# Side-chain swaps in a minibinder against a DUF2281 protein

The target was a DUF2281 domain-containing protein from Chloroflexota.

Target sequence: MAVPRETILQELEGLPEDQLREVLEFILFLKFRREMERAWQHFAVAVKEARAITQERGITDEEVLAEIRAVRTKQ

Starting binder: RVVASDLRSLRSNVLSAFRFYFEYKRAAAEKRDRLSEELLRLMVSSIESRLEEGAPSWLVTAVRQMDTPDDDDEEAEEAVAELFVRKAR

Structure prediction before any mutation:
Amino acid sequence: MAVPRETILQELEGLPEDQLREVLEFILFLKFRREMERAWQHFAVAVKEARAITQERGITDEEVLAEIRAVRTKQ
Amino acid sequence: RVVASDLRSLRSNVLSAFRFYFEYKRAAAEKRDRLSEELLRLMVSSIESRLEEGAPSWLVTAVRQMDTPDDDDEEAEEAVAELFVRKAR
Repeated sequence: MAVPRETILQELEGLPEDQLREVLEFILFLKFRREMERAWQHFAVAVKEARAITQERGITDEEVLAEIRAVRTKQ
Repeated sequence: RVVASDLRSLRSNVLSAFRFYFEYKRAAAEKRDRLSEELLRLMVSSIESRLEEGAPSWLVTAVRQMDTPDDDDEEAEEAVAELFVRKAR
């Protein structure tokens, strides 16, 4: 359902500055949460194939650690 | 059943998982000055809950072995990506 912008603007009329600041902060929080949800969806897509490979081919956390340690011991 | 039809895509997806993980965590720090203490706390809690429940264990384990977010750890990330490519062949 679409939310009319004009109604939102009308509700802002008469608010003192401290309440307008609280509204602004909540708007920024909502925009941030939407951005993080979209990023999370891209993350879920990126790991989906890797997760299937770990299950099918048996990649363990210990093998991942071993690869990292091997890189670090070779400087 | 999953078949890796493009090993370059698999490598890219593993590297992207690291990139999104760190970018996801960093976002809270970038918003610190724009949000009240209460909203910042809610944002951080939401991020940590999503990572704890949704990130695969190999990624969380790898990140714990890496240096802090301030250090470049591309070599370790690439090594993990190569492990996945090797196993998918």

All structures and binding outcomes here were computed, with no measurements behind them.

## Tyr24Gln/Gly54Gln/Thr61Ala/Ala76Asp

Binder Tyr24 lay against target Met36 and Trp40, Gly54 made a backbone hydrogen bond to target Arg51, Thr61 contacted target Asp61 and Leu65, and Ala76 met target Ile68. Given these swaps, the model expected improved binding, and the variant became the incumbent, or best design so far.

Gln24 touched target Ala39 instead, Gln54 kept the backbone bond, and Ala61 retained only target Leu65. Asp76 gained a salt bridge to target Arg72, a plausible but unisolated contributor.

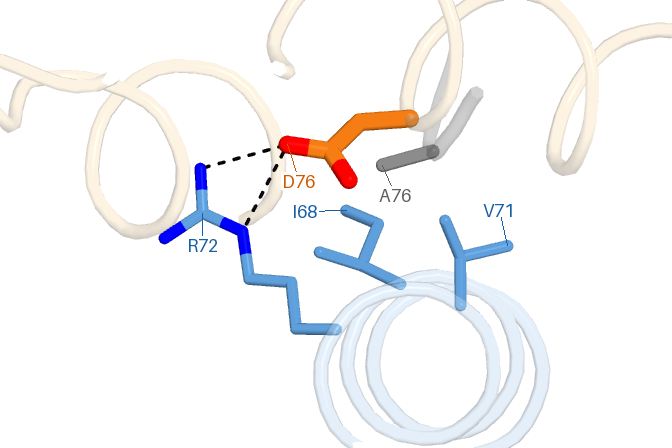
Ala76Asp beside target Ile68, Val71 and Arg72, with the old side chain gray, the new one orange and target residues blue. Only one of the repeated predictions is pictured each time, with dashes for its possible hydrogen bonds; only those that persist from model to model count as bonds in the text.

## Ser46Val/Ser57Asn/Ala62Ile

Ser46 grazed target Met36, Ser57 hydrogen-bonded to target Asp61, and Ala62 brushed target Val64, Leu65 and Ile68. According to the model, this trial sharply decreased binding. No reliable complex emerged; crowding or a disturbed hydrogen bond were possible causes.

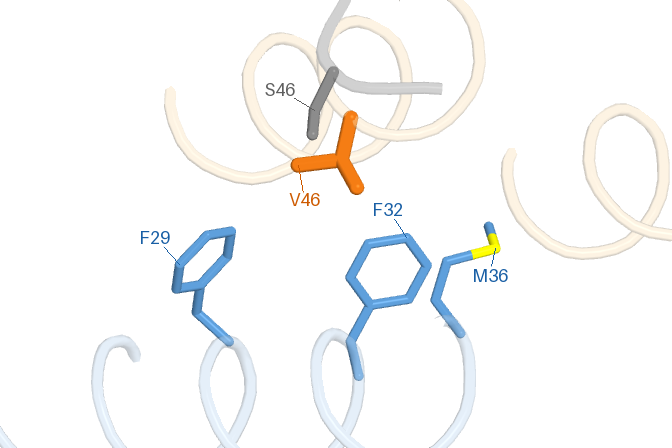
Ser46Val near target Phe29, Phe32 and Met36.

## Ser9Met/Leu39Gln/Leu59Ala

Ser9 skimmed target Glu49, Leu39 rested on target Glu25 and Phe29, and Leu59 met target Phe43. Predicted binding went far down, leaving the binder's placement uncertain. Making one leucine polar and shortening the other probably weakened packing against the phenylalanines.

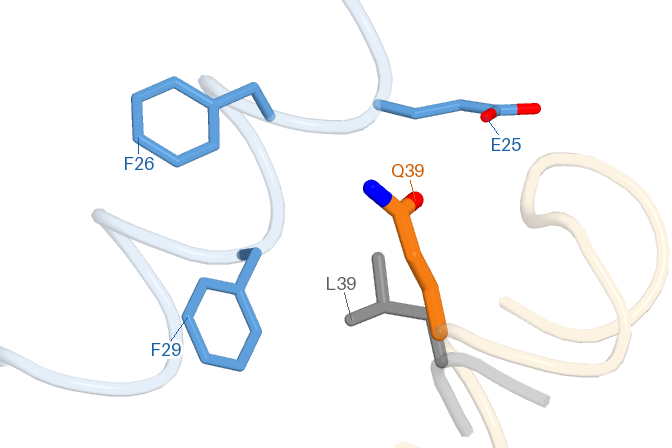
Leu39Gln near target Glu25, Phe26 and Phe29.

## Val80Ser/Ala88Leu

Val80 sat against target Val64 and Ile68, while Ala88 touched target Ile53 and bonded through the backbone to target Arg57. Given this pair, the model expected greatly diminished binding and found no convincing arrangement. Serine likely suited the hydrophobic patch poorly, and leucine may have lacked room.

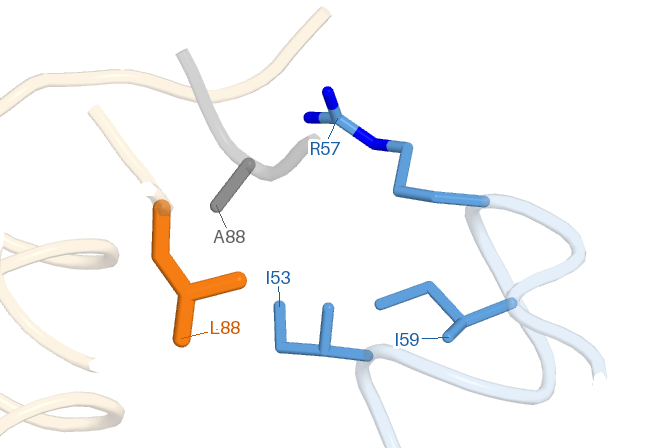
Ala88Leu, laid onto the earlier design's pose, near target Ile53, Arg57 and Ile59.

## Leu35Tyr/Ser46Arg

Loop residue Leu35 contacted target Glu25 and Leu28, and Ser46 lay just within reach of target Met36. According to the model, these swaps decreased binding. Arg46 reached target Arg33 and formed a salt bridge with target Glu37, but Tyr35 held no lasting contact and binder Arg34 left target Leu28. The loop's losses may have outweighed the new charge pair.

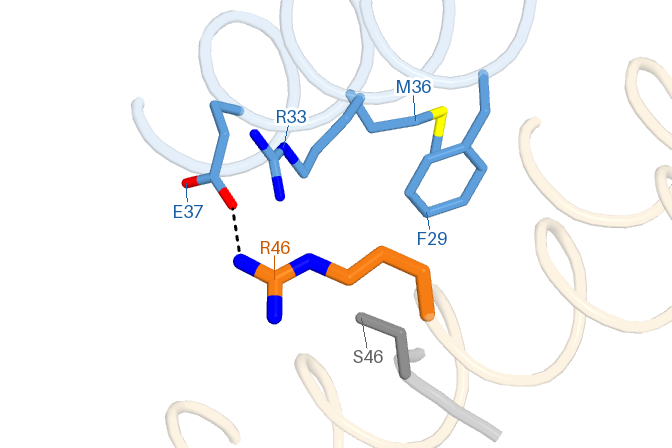
Ser46Arg near target Phe29, Arg33, Met36 and Glu37.

## Leu10Lys/Ala88His

Leu10 and Ala88 both touched target Ile53, with Leu10 also meeting target Glu49. Predicted binding fell steeply, without a dependable pose. Charge and added bulk probably both suited the surroundings of that isoleucine poorly.

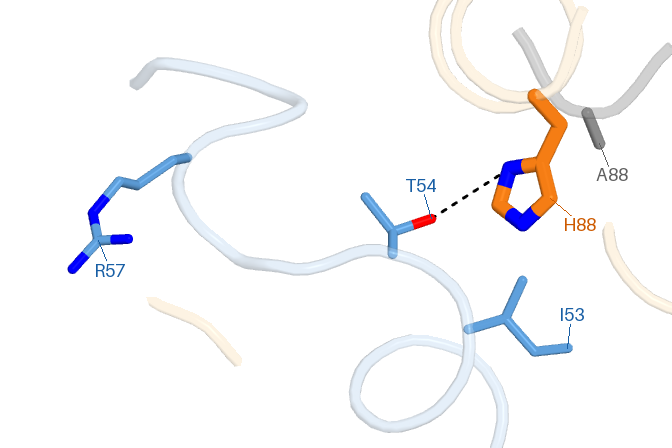
Ala88His near target Ile53, Thr54 and Arg57.

## Ala17Lys/Lys87Glu

Ala17 faced target Phe43, while Lys87 contacted target Arg57 and Ile59 and formed a salt bridge with target Glu63. Given these swaps, the model expected much weaker binding and could not place the binder confidently. Lys17 would have brought charge to an aromatic surface, and Glu87 may have turned attraction into repulsion.

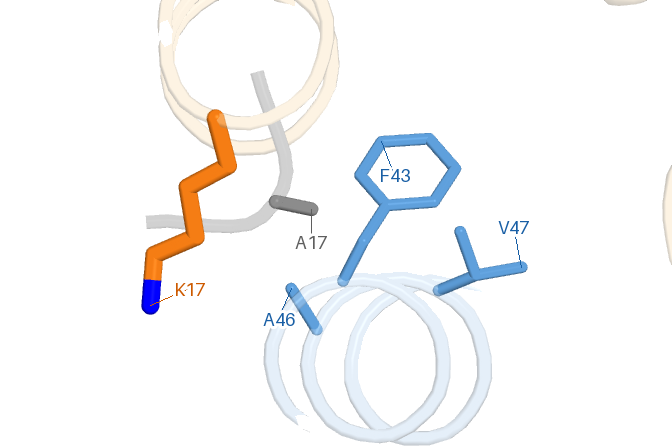
Ala17Lys near target Phe43, Ala46 and Val47.

## Gln54Trp/Gln65Phe/Phe84Trp

Gln54 had its backbone bond to target Arg51, Gln65 lay along target Leu65 and Ile68, and Phe84 nestled among target Ala50, Ile53, Thr54 and Ile59. According to the model, this trial greatly decreased binding. No trustworthy complex resulted, perhaps because the larger aromatics overfilled the interface.

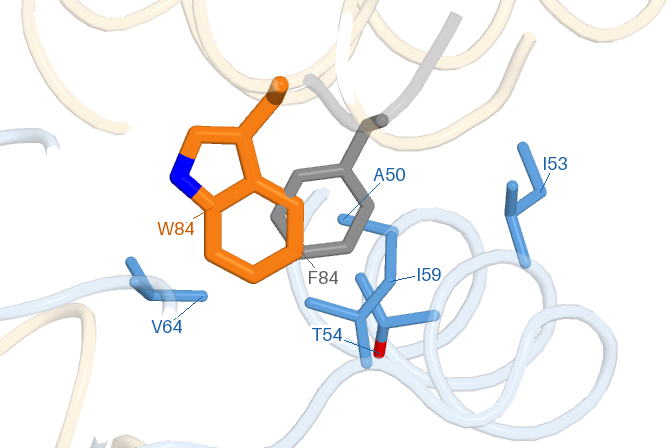
Phe84Trp near target Ala50, Ile53, Thr54, Ile59 and Val64.

## Phe20Pro/Gln24Arg/Ala61Thr/Asp76Glu

Phe20 touched target His42 and Phe43, Gln24 target Ala39, Ala61 target Leu65, and Asp76 target Ile68 and Arg72. Predicted binding dropped heavily, and the pose became uncertain. Proline, which disrupts helices, was the leading suspect within the binder's first helix.

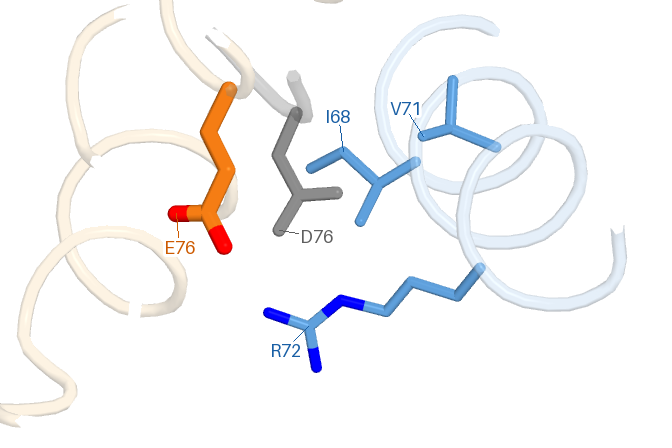
Asp76Glu, laid onto the earlier design's pose, near target Ile68, Val71 and Arg72.

## Ala61Trp/Arg89Glu

Ala61 adjoined target Leu65, and terminal Arg89 shared a backbone hydrogen bond with target Arg57. Given this pair, the model expected far poorer binding, with no credible pose. Backbone bonds depend little on side chains, so tryptophan's bulk seemed the likelier cause.

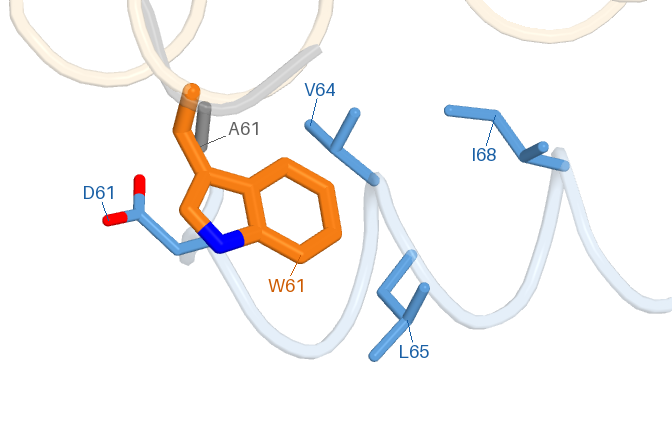
Ala61Trp near target Asp61, Val64, Leu65 and Ile68.

## Gln24Leu/Leu59Met

Gln24 touched target Ala39, and Leu59 leaned on target Phe43. According to the model, these swaps increased binding, making this variant the incumbent.

Leu24 spanned target Met36, Ala39 and Trp40, while Met59 kept target Phe43. Binder Leu51 also reached that ring, and binder Trp58 gained a hydrogen bond to target Thr54. Fuller coverage of the hydrophobic face probably helped, though neither swap was tested alone.

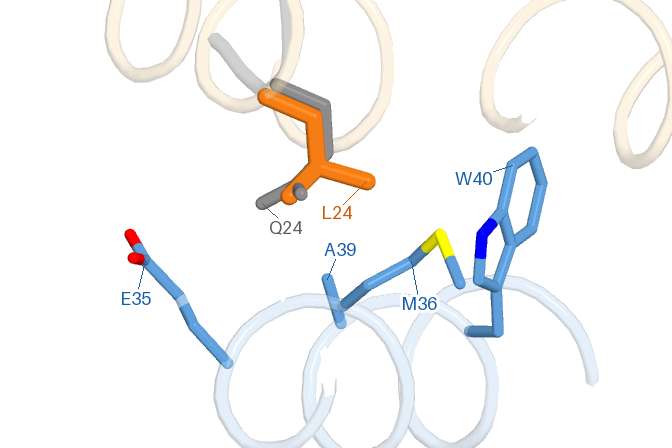
Gln24Leu near target Glu35, Met36, Ala39 and Trp40.

## Leu10Met/Phe20Trp

Leu10 contacted target Glu49, Ala50 and Ile53, and Phe20 met target His42 and Phe43. Predicted binding declined sharply. Met10 kept only target Ile53. Trp20 reached target Ala39, Trp40 and Phe43, but binder Leu24 and Leu51 both lost target Trp40, suggesting that the larger ring displaced its neighbors.

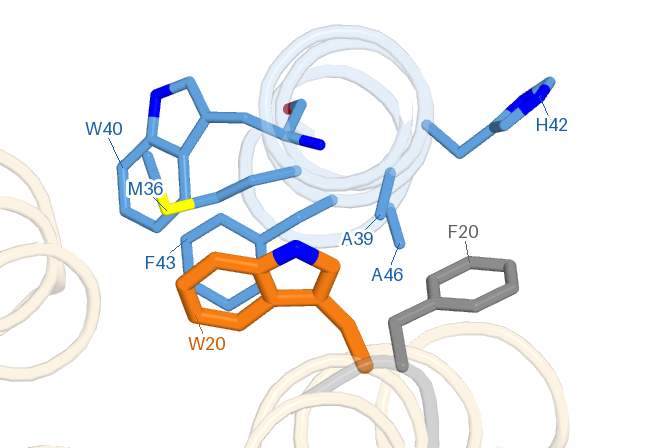
Phe20Trp near target Met36, Ala39, Trp40, His42, Phe43 and Ala46.

## Ala28Val/Leu83Tyr

Ala28 grazed target Phe32, and Leu83 lay across target Glu63, Val64 and Glu67. Given these swaps, the model expected essentially unaltered binding, so the incumbent stayed. Val28 settled against target Phe32, and Tyr83 reached target Ile59 and hydrogen-bonded to target Glu63. Losses elsewhere, including binder Leu24's contact with target Ala39, may have offset these gains.

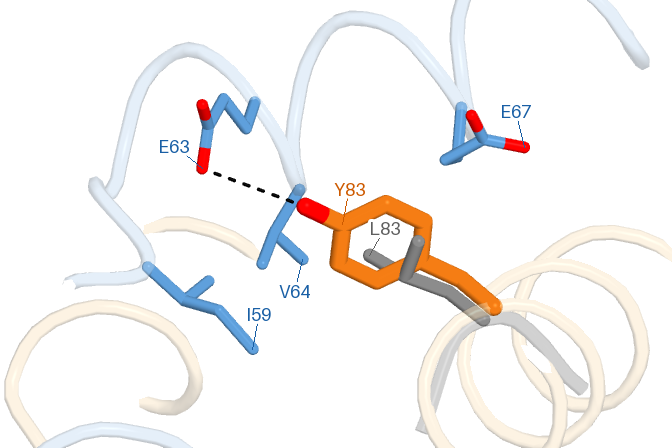
Leu83Tyr near target Ile59, Glu63, Val64 and Glu67.

## Leu10Asn/Leu35Ala

Leu10 covered target Glu49, Ala50 and Ile53, and Leu35 touched target Glu25 and Leu28. According to the model, this pair strongly decreased binding. Asn10 merely brushed target Glu49, Ala35 had no stable contact, and binder Leu24 lost its packing too. The leucines had probably helped seat the first helix.

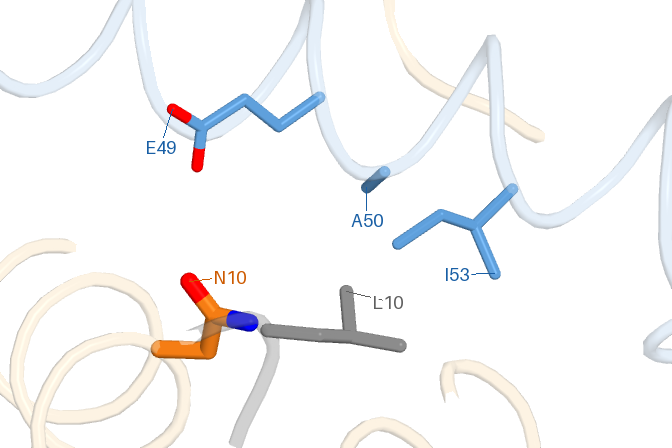
Leu10Asn near target Glu49, Ala50 and Ile53.

## Val2Glu/Ser36Ala/Ile47Ser/Phe84Trp

Val2 had no consistent partner, Ser36 made a backbone bond to target Glu25, Ile47 touched target Phe32, and Phe84 sat among target Ala50, Ile53 and Ile59. Predicted binding plunged, with no reliable placement. Lost hydrophobic packing at binder position 47 or crowding at 84 could have been responsible.

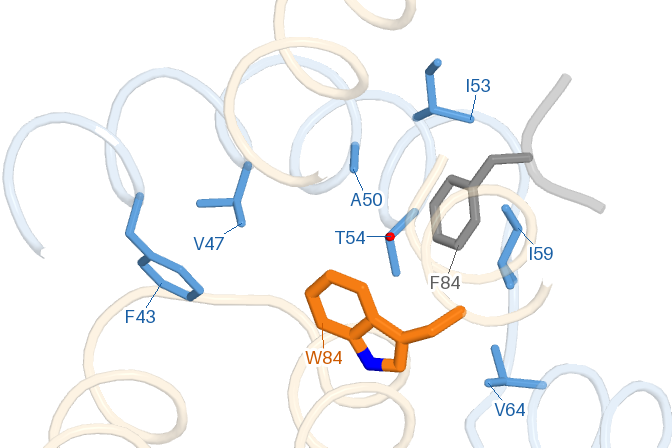
Phe84Trp, laid onto the earlier design's pose, near target Phe43, Val47, Ala50, Ile53, Thr54, Ile59 and Val64.

## Leu35Met/Leu42Ile/Ala79Gly/Leu83Phe

Leu35 met target Glu25 and Leu28, Leu42 had no regular partner, Ala79 touched target Glu67 and Val71, and Leu83 contacted target Glu63, Val64 and Glu67. Given these swaps, the model expected severely diminished binding.

Met35 kept only target Leu28, Ile42 stayed unengaged, and Phe83 retained leucine's partners. Gly79 almost lost contact and may have destabilized the binder's fourth helix.

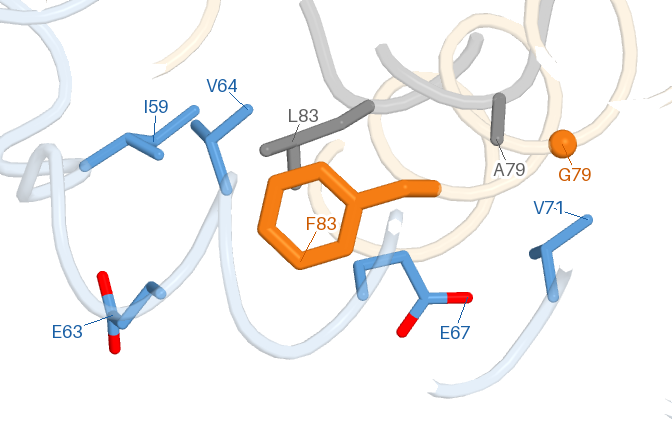
Leu83Phe and Ala79Gly near target Ile59, Glu63, Val64, Glu67 and Val71.

## Leu42Arg/Leu83Tyr

Leu42 lacked a lasting contact, while Leu83 rested on target Glu63, Val64 and Glu67. According to the model, these swaps left binding roughly unaffected, and the incumbent remained. Arg42 reached target Phe29 and Tyr83 hydrogen-bonded to target Glu63. Binder Lys87 lost its salt bridge to that glutamate, perhaps cancelling the benefit.

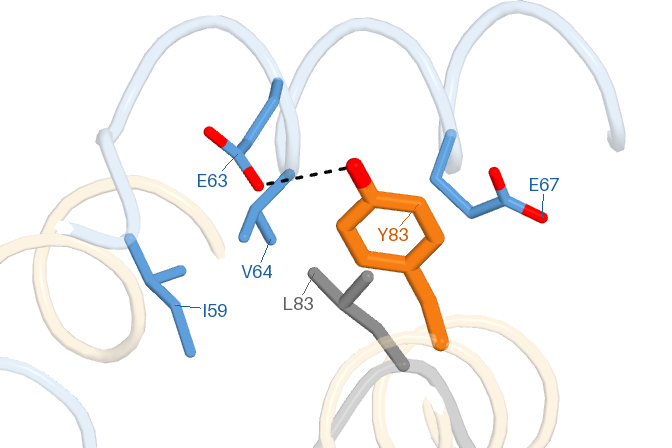
Leu83Tyr beside target Ile59, Glu63, Val64 and Glu67.

## Phe20Ile/Leu42Arg/Leu83Tyr

This trial combined the preceding pair with a swap at Phe20, which contacted target His42 and Phe43. Predicted binding went up, and the variant became the incumbent.

Ile20 kept both partners and added target Ala39. Arg42 touched target Phe29, despite the nearby like charge of target Arg33, and Tyr83 kept leucine's contacts without the hydrogen bond. Since the pair alone had been neutral, Phe20Ile made the difference in this background. Its smaller side chain may have let the helix settle better, as binder Val2, Ser5 and Ala27 also gained contacts.

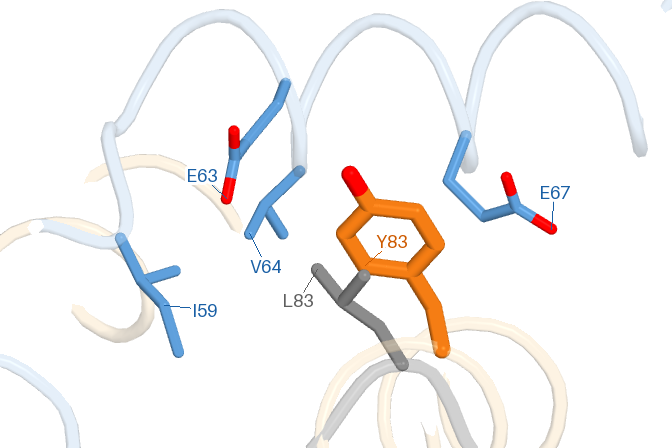
Leu83Tyr with target Ile59, Glu63, Val64 and Glu67.

## Met59Lys/Ala62Val

Met59 lay against target Phe43 and Val47, and Ala62 skimmed target Val64, Leu65 and Ile68. Given this pair, the model expected much weaker binding. The pose shifted, and neither new residue held a persistent contact. Burying lysine's charge was probably costly, and valine may have added crowding.

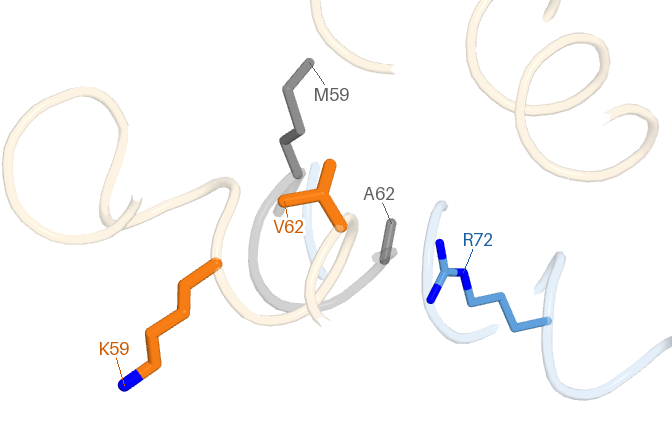
Met59Lys/Ala62Val, with the old binder laid onto the new pose and target Arg72 drawn.

## What the predictions favored

The best design came from the Phe20Ile/Leu42Arg/Leu83Tyr trial and also carried Leu24, Gln54, Met59, Ala61 and Asp76 from earlier swaps. Its interface was confidently modelled, and its predicted binding far exceeded the starting binder's.

Final binder: RVVASDLRSLRSNVLSAFRIYFELKRAAAEKRDRLSEELLRRMVSSIESRLEEQAPSWMVAAVRQMDTPDDDDEEDEEAVAEYFVRKAR

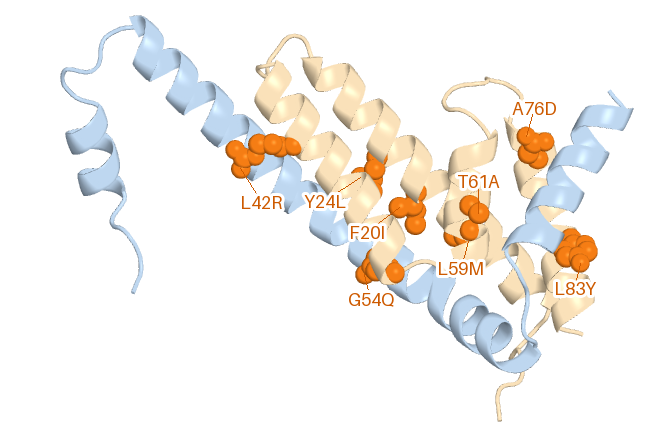
The final complex, with the target pale blue, the binder pale orange and side chains differing from the start as orange spheres.

The predictions favored medium-sized hydrophobic side chains along the target's Met36, Ala39, Trp40 and Phe43 face, supplied by binder Ile20, Leu24, Ile47, Leu51 and Met59. Binder Leu35 and Leu39 covered the area around target Phe29, Leu10 and Phe84 met target Ala50 and Ile53, and Val80 covered target Val64 and Ile68. At the edges, binder Arg50 paired with target Glu37 and binder Asp76 with target Arg72.

Because swaps came in groups, the cautions applied to combinations. The predictions favored small residues at binder positions 17, 61, 62 and 88, and disfavored polar or charged replacements at 10, 39, 47, 59 and 80. They also argued against tryptophan at 20 or 84, charge reversal at 87, replacing Leu35, and introducing proline or glycine into the contacting helices.